# Mutating a minibinder against a YbaK domain protein

The target is a YbaK/aminoacyl-tRNA synthetase-associated domain-containing protein from Bacillota.

Target sequence: MRVNNLRAQYIEFNNSFHTFEAAASEVKGSVNEFVKNICMIGEVGQLIVAIVKGEDRVSILRVSKVLNISHPRLITKKEVLEATGYPAGAVPSFGFEAIFLIDKKVTELEFVYTSGGSFNSLVKIHIRELLKANKGVVKRIRE

Starting binder: MDFSELSAADRAVIQDLARRFIPLLARVKSGSDRSETIREMQSLYREFIESNPRLRRVIRRLYHTFIVALLILNQLNDDDDD

The predicted pose of the binder on its target:
């Protein structure tokens, strides 16, 4: 029997990590299974989170087209904690109010590793559970 | 902030915004221009945020819910976005 928000594993480590290679080593996994969460602020203050594979870059142009808004700007380090509840560099792919956009290539994976909210934690989550958790819209948003 | 914890006056503001957003979703379902509809939602969001700073979190949540719903409806009408 499954309840909501299952199929996610919070994993905490004794060591901090700041690269995908370091994090992948800690879980004995592949960097190809890692995503990054790029936070942006739109013209009227809306929080936008673009989720792409660690190897990809977010296209600001595609984000603005999907949402039909002026180009959003990247969130600043000072803003990120208030907007998301998490420190810069440790923002997860869910667990706060935002417009989540998920790149199509991310949805081709069975599961992903995303930040657990700190520099020493990860969440392993199946794509279907992630989409349930953040109500993300699937579009090509990578360059 | 939970919707059930709002005063009657504050609830009326949120209900008014929802009543304005609902027909915009209906326009997308009927084939209206998505871009114009999103711009109208953004304009309403800005108006309500500026007029009701105390309700910012609740208004933001409502706006995010409706934008996501609109984009999902548009995906069902649009097979390819590459």
């Amino acid at each position: 029997m499954r309840v909501n928000n299952l199929r996610a594993q919070y994993i905490e480590f004794n060591n901090s990590f700041h690269t995908f290679e370091a994090a992948a080593s800690e879980v004995k996994g592949s960097v190809n299974e890692f995503v990054k969460n790029i936070c942006m602020i739109g013209e009227v203050g809306q929080l936008i989170v673009a989720i792409v594979k660690g190897e990809d870059r977010v296209s600001i142009l595609r984000v603005s087209k999907v949402l039909n808004i002026s180009h959003p700007r990247l969130i600043t380090k000072k803003e990120v904690l208030e907007a998301t509840g998490y420190p810069a560099g440790a923002v997860p792919s869910f667990g706060f109010e935002a417009i989540f956009l998920i790149d199509k290539k991310v949805t081709e994976l069975e599961f992903v590793y995303t930040s657990g909210g700190s520099f020493n934690s990860l969440v392993k989550i199946h794509i279907r559970e992630l989409l349930k958790a953040n109500k993300g819209v699937v579009k090509r948003i990578r360059e | 902030m939970d919707f059930s914890e709002l005063s009657a006056a504050d609830r009326a503001v949120i209900q008014d915004l929802a009543r304005r957003f609902i027909p915009l979703l209906a326009r997308v379902k009927s084939g209206s221009d998505r871009s114009e509809t999103i711009r109208e939602m953004q304009s309403l969001y800005r108006e309500f945020i500026e007029s009701n700073p105390r309700l910012r979190r609740v208004i933001r949540r409502l706006y995010h819910t409706f934008i996501v719903a609109l984009l999902i409806l548009n995906q069902l009408n649009d097979d390819d976005d590459d």

Every structure and change in binding described here is a computed prediction, with no measurement behind it.

## 1. R39E, L71A, D82A

With R39E, L71A and D82A, the binder underperforms the starting design in silico, so the start remains the baseline. No reliable bound structure emerges. Binder L71 rests against target L67 and V137, while R39 and D82 only graze the target. Shortening that leucine plausibly removes hydrophobic contact, though the three mutations cannot be separated.

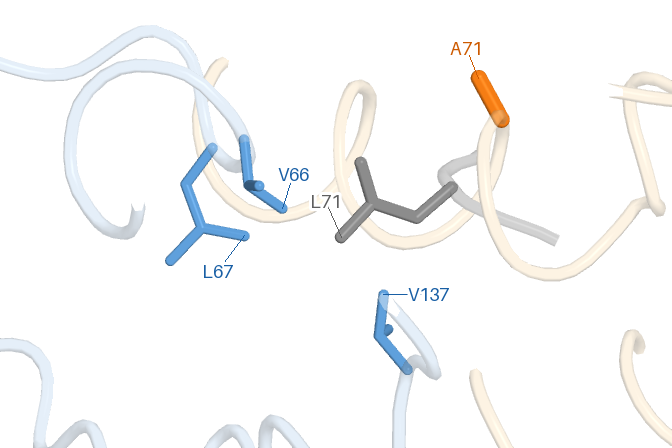
L71A near target V66, L67 and V137, with the old side chain gray, the new one orange and target residues blue. Dashes in these pictures mark polar contacts in a single prediction; the text counts only contacts that most of the models share.

## 2. I38N, L70Y

I38N and L70Y together give a better predicted binder, which becomes the baseline. N38 keeps the isoleucine's contact with target N68 and adds a hydrogen bond to the backbone of target L67. Y70 hydrogen-bonds to N68, whereas the leucine had no lasting partner. Binder S35 loses a bond to N68, but Q42 gains one to target Q46. Either new polar side chain could account for the gain.

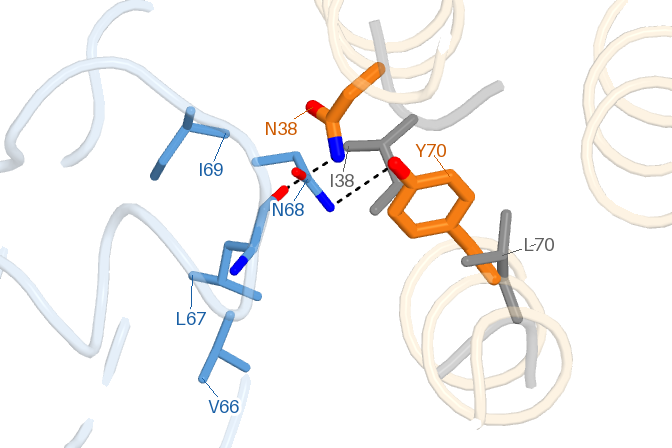
I38N and L70Y beside target V66, L67, N68 and I69.

## 3. Q15L

The Q15L variant scores level with the baseline and is not kept. Neither side chain at this helix 1 position holds a contact with the target, which probably explains the indifference.

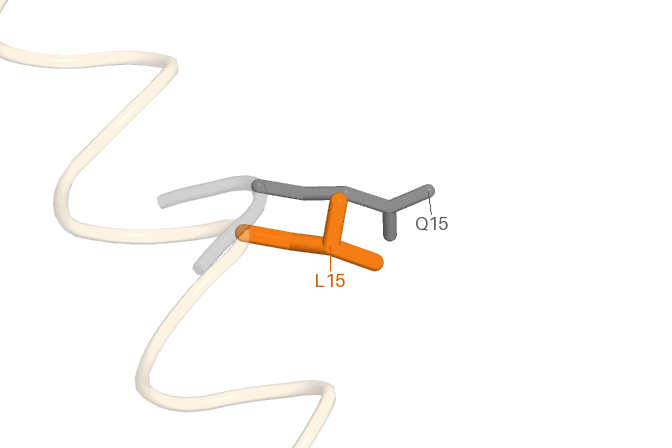
Q15L, with no target residue near enough to draw.

## 4. Y63T, D78W

Combining Y63T and D78W yields a far poorer predicted binder, and both are dropped. The complex cannot be modelled with confidence. Binder Y63 lies against target Q46, and threonine may be too short to replace its ring. The bulky tryptophan, replacing a loop aspartate with no regular partner, could also interfere.

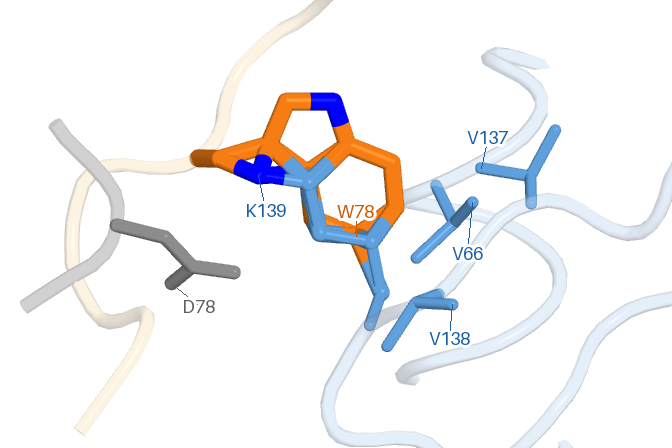
D78W near target V66, V137, V138 and K139.

## 5. R46M, R60W, Y63S

A variant carrying R46M, R60W and Y63S scores far below the baseline. Its placement on the target is uncertain. In the baseline, binder R46 leans on target V44, and R60 has no stable contact. Position 63 again trades its ring for a small side chain, a shared feature that suggests, without proving, that the ring matters.

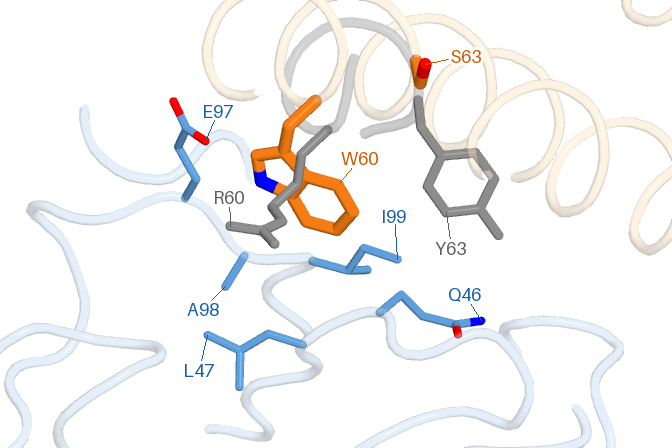
R60W and Y63S near target Q46, L47, E97, A98 and I99.

## 6. Q42Y, R46L

Q42Y with R46L underperforms by a wide margin in silico. No dependable complex is predicted. Both positions in helix 2 touch target V44, and Q42 also contacts target I69 and hydrogen-bonds to target Q46. A rigid tyrosine may fit poorly where the flexible amide sits, although losing the arginine could contribute.

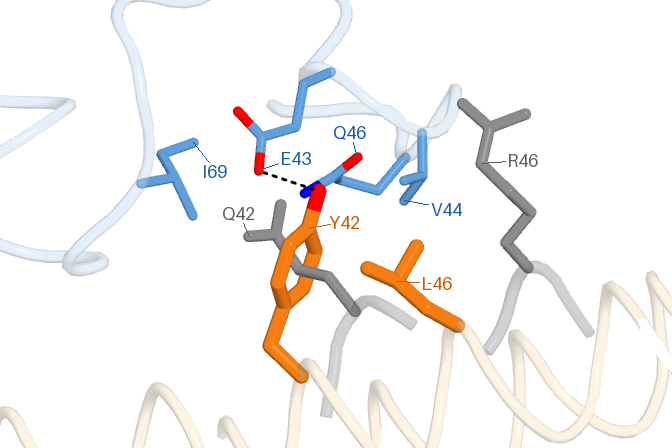
Q42Y and R46L beside target E43, V44, Q46 and I69.

## 7. R60Y, R61E

After R60Y and R61E, the binder scores far below the baseline, which stands. The model settles on no convincing arrangement. R61E removes a salt bridge to target E97, but that need not be the cause: position 60 also receives an aromatic ring, as it did in variant 5.

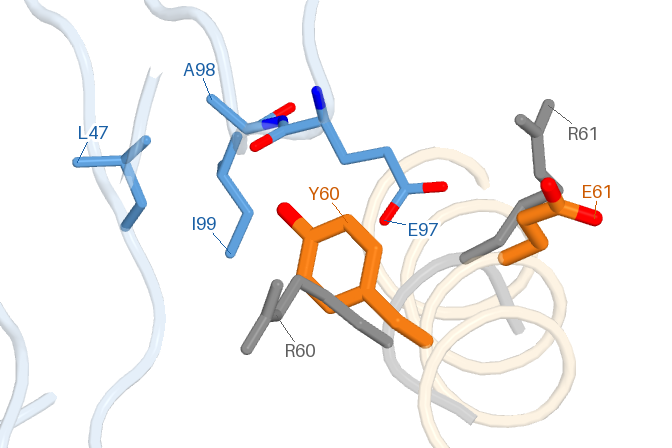
R60Y and R61E near target L47, E97, A98 and I99.

## 8. R34W, D82P

R34W plus D82P makes a poorer predicted binder and is set aside. The tryptophan only brushes target V66, L67 and N68, adding little to the arginine's faint contact. The terminal proline gives up a salt bridge to target R62. Binder Q42 also loses its bond to target Q46, and new bonds from S35 and N38 to target N68 apparently do not compensate.

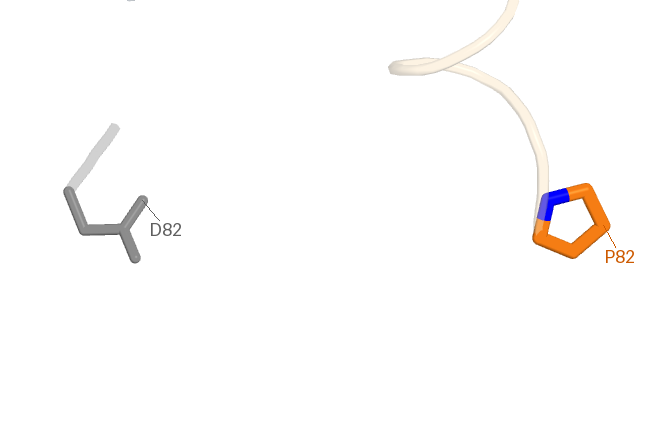
D82P, with the old binder laid onto the new pose and no target residue in drawing range.

## 9. R34P

On its own, R34P matches the baseline in silico and is not adopted. Proline skims target N68 much as arginine does, so this position seems peripheral. Binder Q42 loses contact with target I69 at no evident cost.

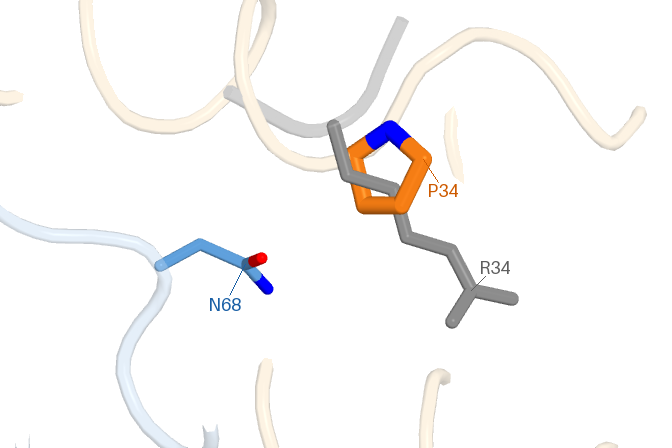
R34P next to target N68.

## 10. Y45F

Y45F scores below the baseline, so the tyrosine stays. The ring still lies on target V44, but neighboring contacts rearrange. Binder N38 and Q42 exchange their bonds to target L67 and Q46 for other partners, and binder R46 leaves V44. The hydroxyl has no identified bond to the target, so any role it plays in seating helix 2 is an inference.

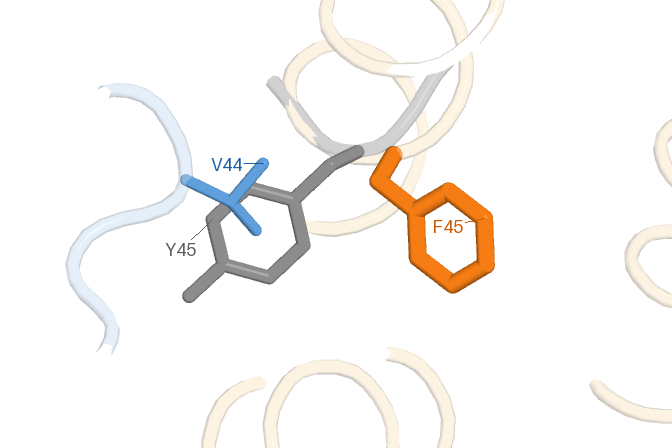
Y45F at target V44, with the old binder laid onto the new pose.

## 11. N38M, Y63F, I72K

The combination of N38M, Y63F and I72K greatly outperforms the baseline in silico and replaces it. Methionine gives up a backbone hydrogen bond but reaches across target N68 and I69. F63 touches target V44 as well as Q46, and K72 meets target V137, which the isoleucine did not steadily reach. Binder S35 and Q42 gain bonds to target N68 and E43, respectively. Broader packing may explain the gain, but no single mutation can be credited here.

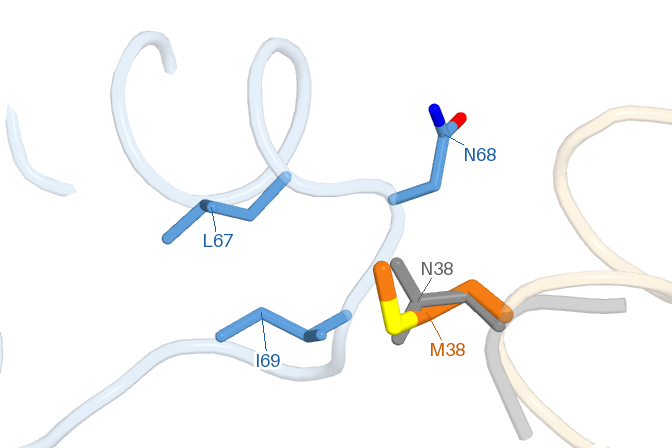
N38M beside target L67, N68 and I69.

## 12. S35K, Y45E, Q75E

With S35K, Y45E and Q75E, the design is a much poorer predicted binder, and none is retained. No trustworthy complex results. Each mutation puts a charge on an existing contact: S35 bonds to target N68, Y45 covers target V44, and Q75 bonds to the backbone of target V138. Glutamate lacks both tyrosine's nonpolar face and glutamine's hydrogen-bond donor, so several losses may add up.

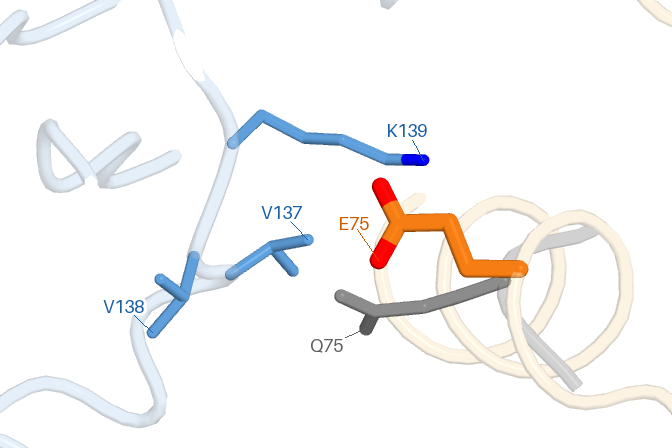
Q75E near target V137, V138 and K139, with the variant laid onto the earlier design's pose.

## 13. D2S, F63Y, K72I

D2S, F63Y and K72I leave the predicted binding about unchanged, and the baseline holds. Position 2 stays off the interface, Y63 only grazes the target, and I72 loses target V137. Binder Q75 shifts its bond from target V138 to K139. Since two mutations from variant 11 are undone at little cost, M38 probably supplies most of that gain.

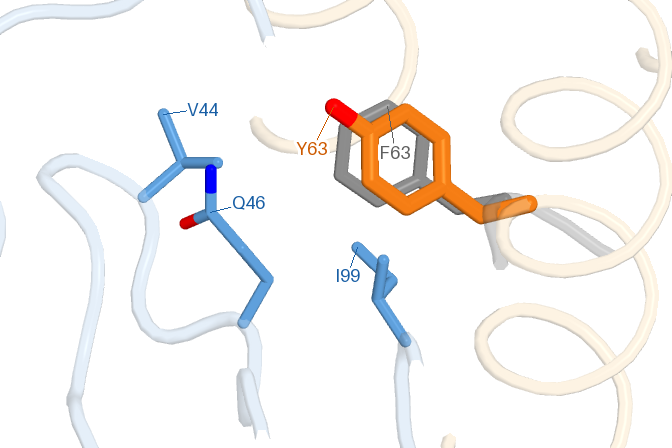
F63Y near target V44, Q46 and I99.

## 14. R34H, M38L

The R34H and M38L pair underperforms in silico and is discarded. Histidine loses an already faint contact. Leucine keeps target N68 but misses I69, while binder Y70 loses its bond to N68 and L71 leaves target L67. Given that position 34 tolerates proline, leucine's shorter reach is the likelier cause.

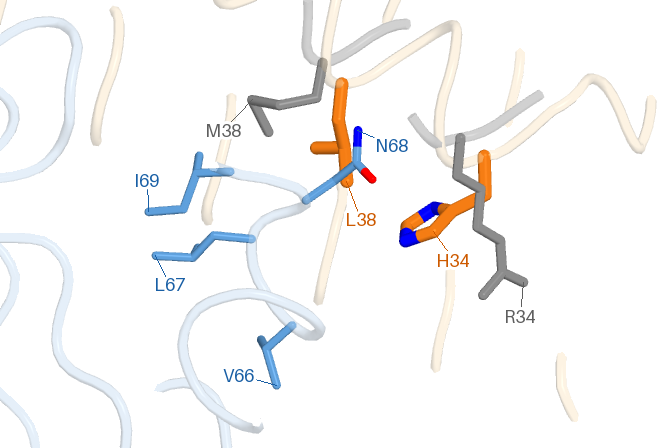
M38L and R34H near target V66, L67, N68 and I69.

## 15. I67T

I67T scores above the baseline and is carried forward. Both side chains at this helix 3 position sit against target I99. The smaller, more polar threonine is credited because it is the only mutation, but the unchanged contacts do not reveal why it helps.

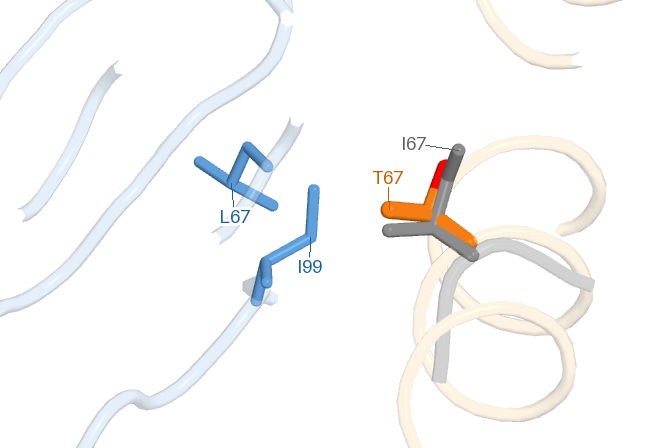
I67T beside target L67 and I99.

## 16. Q15L, Q42I, Y45F

Together, Q15L, Q42I and Y45F produce a poorer predicted binder, leaving the baseline in place. L15 remains away from the target. I42 touches target E43 and I69 but cannot make glutamine's bonds to target E43 and Q46, and F45 slips off target V44. Binder R46 gains a salt bridge to E43, apparently too little to compensate. Y45F is unfavorable alone, so the cost of Q42I is uncertain.

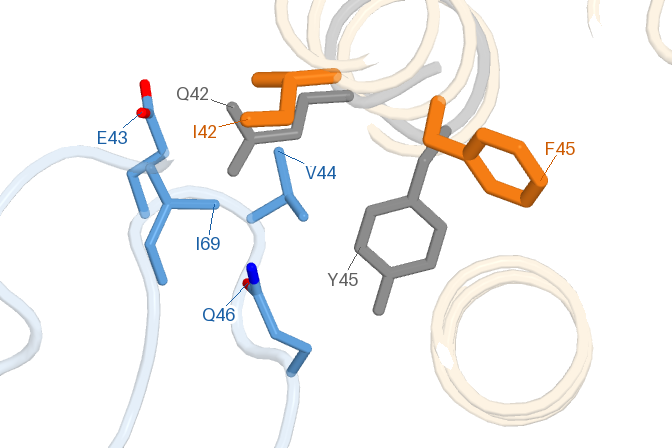
Q42I and Y45F near target E43, V44, Q46 and I69.

## 17. R34Q, R61E, D82E

The variant with R34Q, R61E and D82E ties with the baseline in silico and is not taken up. Binder positions 34 and 82 stay at the fringe. E61 still touches target E97 despite their like charges. This tolerance points toward R60Y in variant 7, although the baseline has since changed.

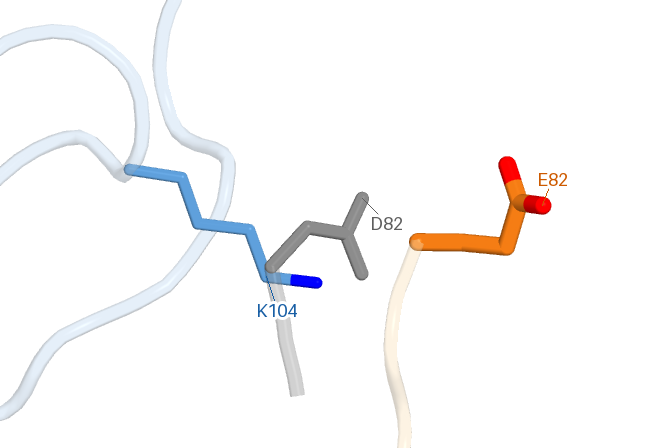
D82E near target K104, with the old binder laid onto the new pose.

## 18. M38I, F63Y, D78K

M38I, F63Y and D78K score far below the baseline and are dropped. I38 leaves target N68 and I69 for E43, and binder S35 and Q42 lose their hydrogen bonds. Y63 and K78 gain bonds to the backbones of target V44 and K65, respectively. As F63Y is tolerated in variant 13, losing methionine is a likely cause, though D78K may contribute.

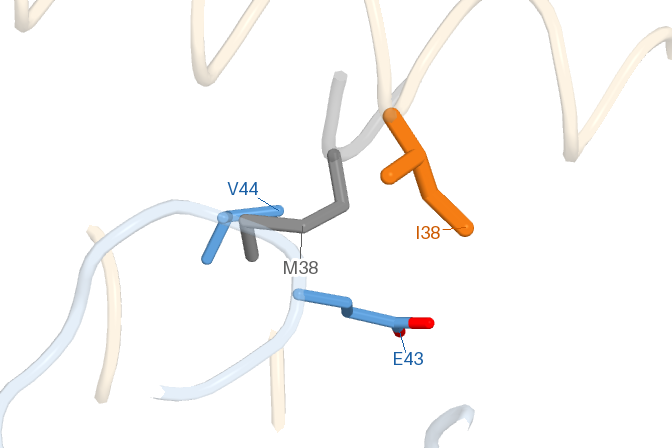
M38I near target E43 and V44, with the old binder laid onto the new pose.

## The final design

Variant 15 is the best overall, a far better predicted binder than the start, with a confidently modelled interface. It carries I38M, Y63F, I67T, L70Y and I72K.

Final binder: MDFSELSAADRAVIQDLARRFIPLLARVKSGSDRSETMREMQSLYREFIESNPRLRRVIRRLFHTFTVAYLKLNQLNDDDDD

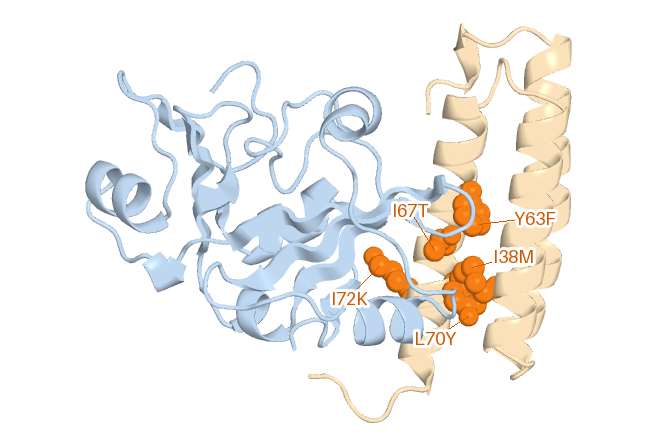
The final complex, with the target pale blue, the binder pale orange and side chains that differ from the start as orange spheres.

## What this target wants

The predictions favor an interface built from binder helices 2 and 3. On helix 2, they favor a long, flexible methionine at 38 across target N68 and I69, glutamine at 42 bonding to target E43 and Q46, and tyrosine at 45 on target V44.

On helix 3, they favor an aromatic ring at 63 near target V44 and Q46, and threonine at 67 against target I99. Y70 bonds to target N68, L71 supplies hydrophobic contact with target L67 and V137, and Q75 bonds to the target's V138 backbone. Binder H64, never mutated, contacts target Q46, L47 and E97 through I99.

Binder positions 2, 15 and 34 appear more forgiving. The models argue against removing the hydroxyl at 45. More tentatively, because these mutations come in groups, they disfavor branched side chains at 38, hydrophobic replacements at 42, aromatics at 60 and small residues at 63 or 71.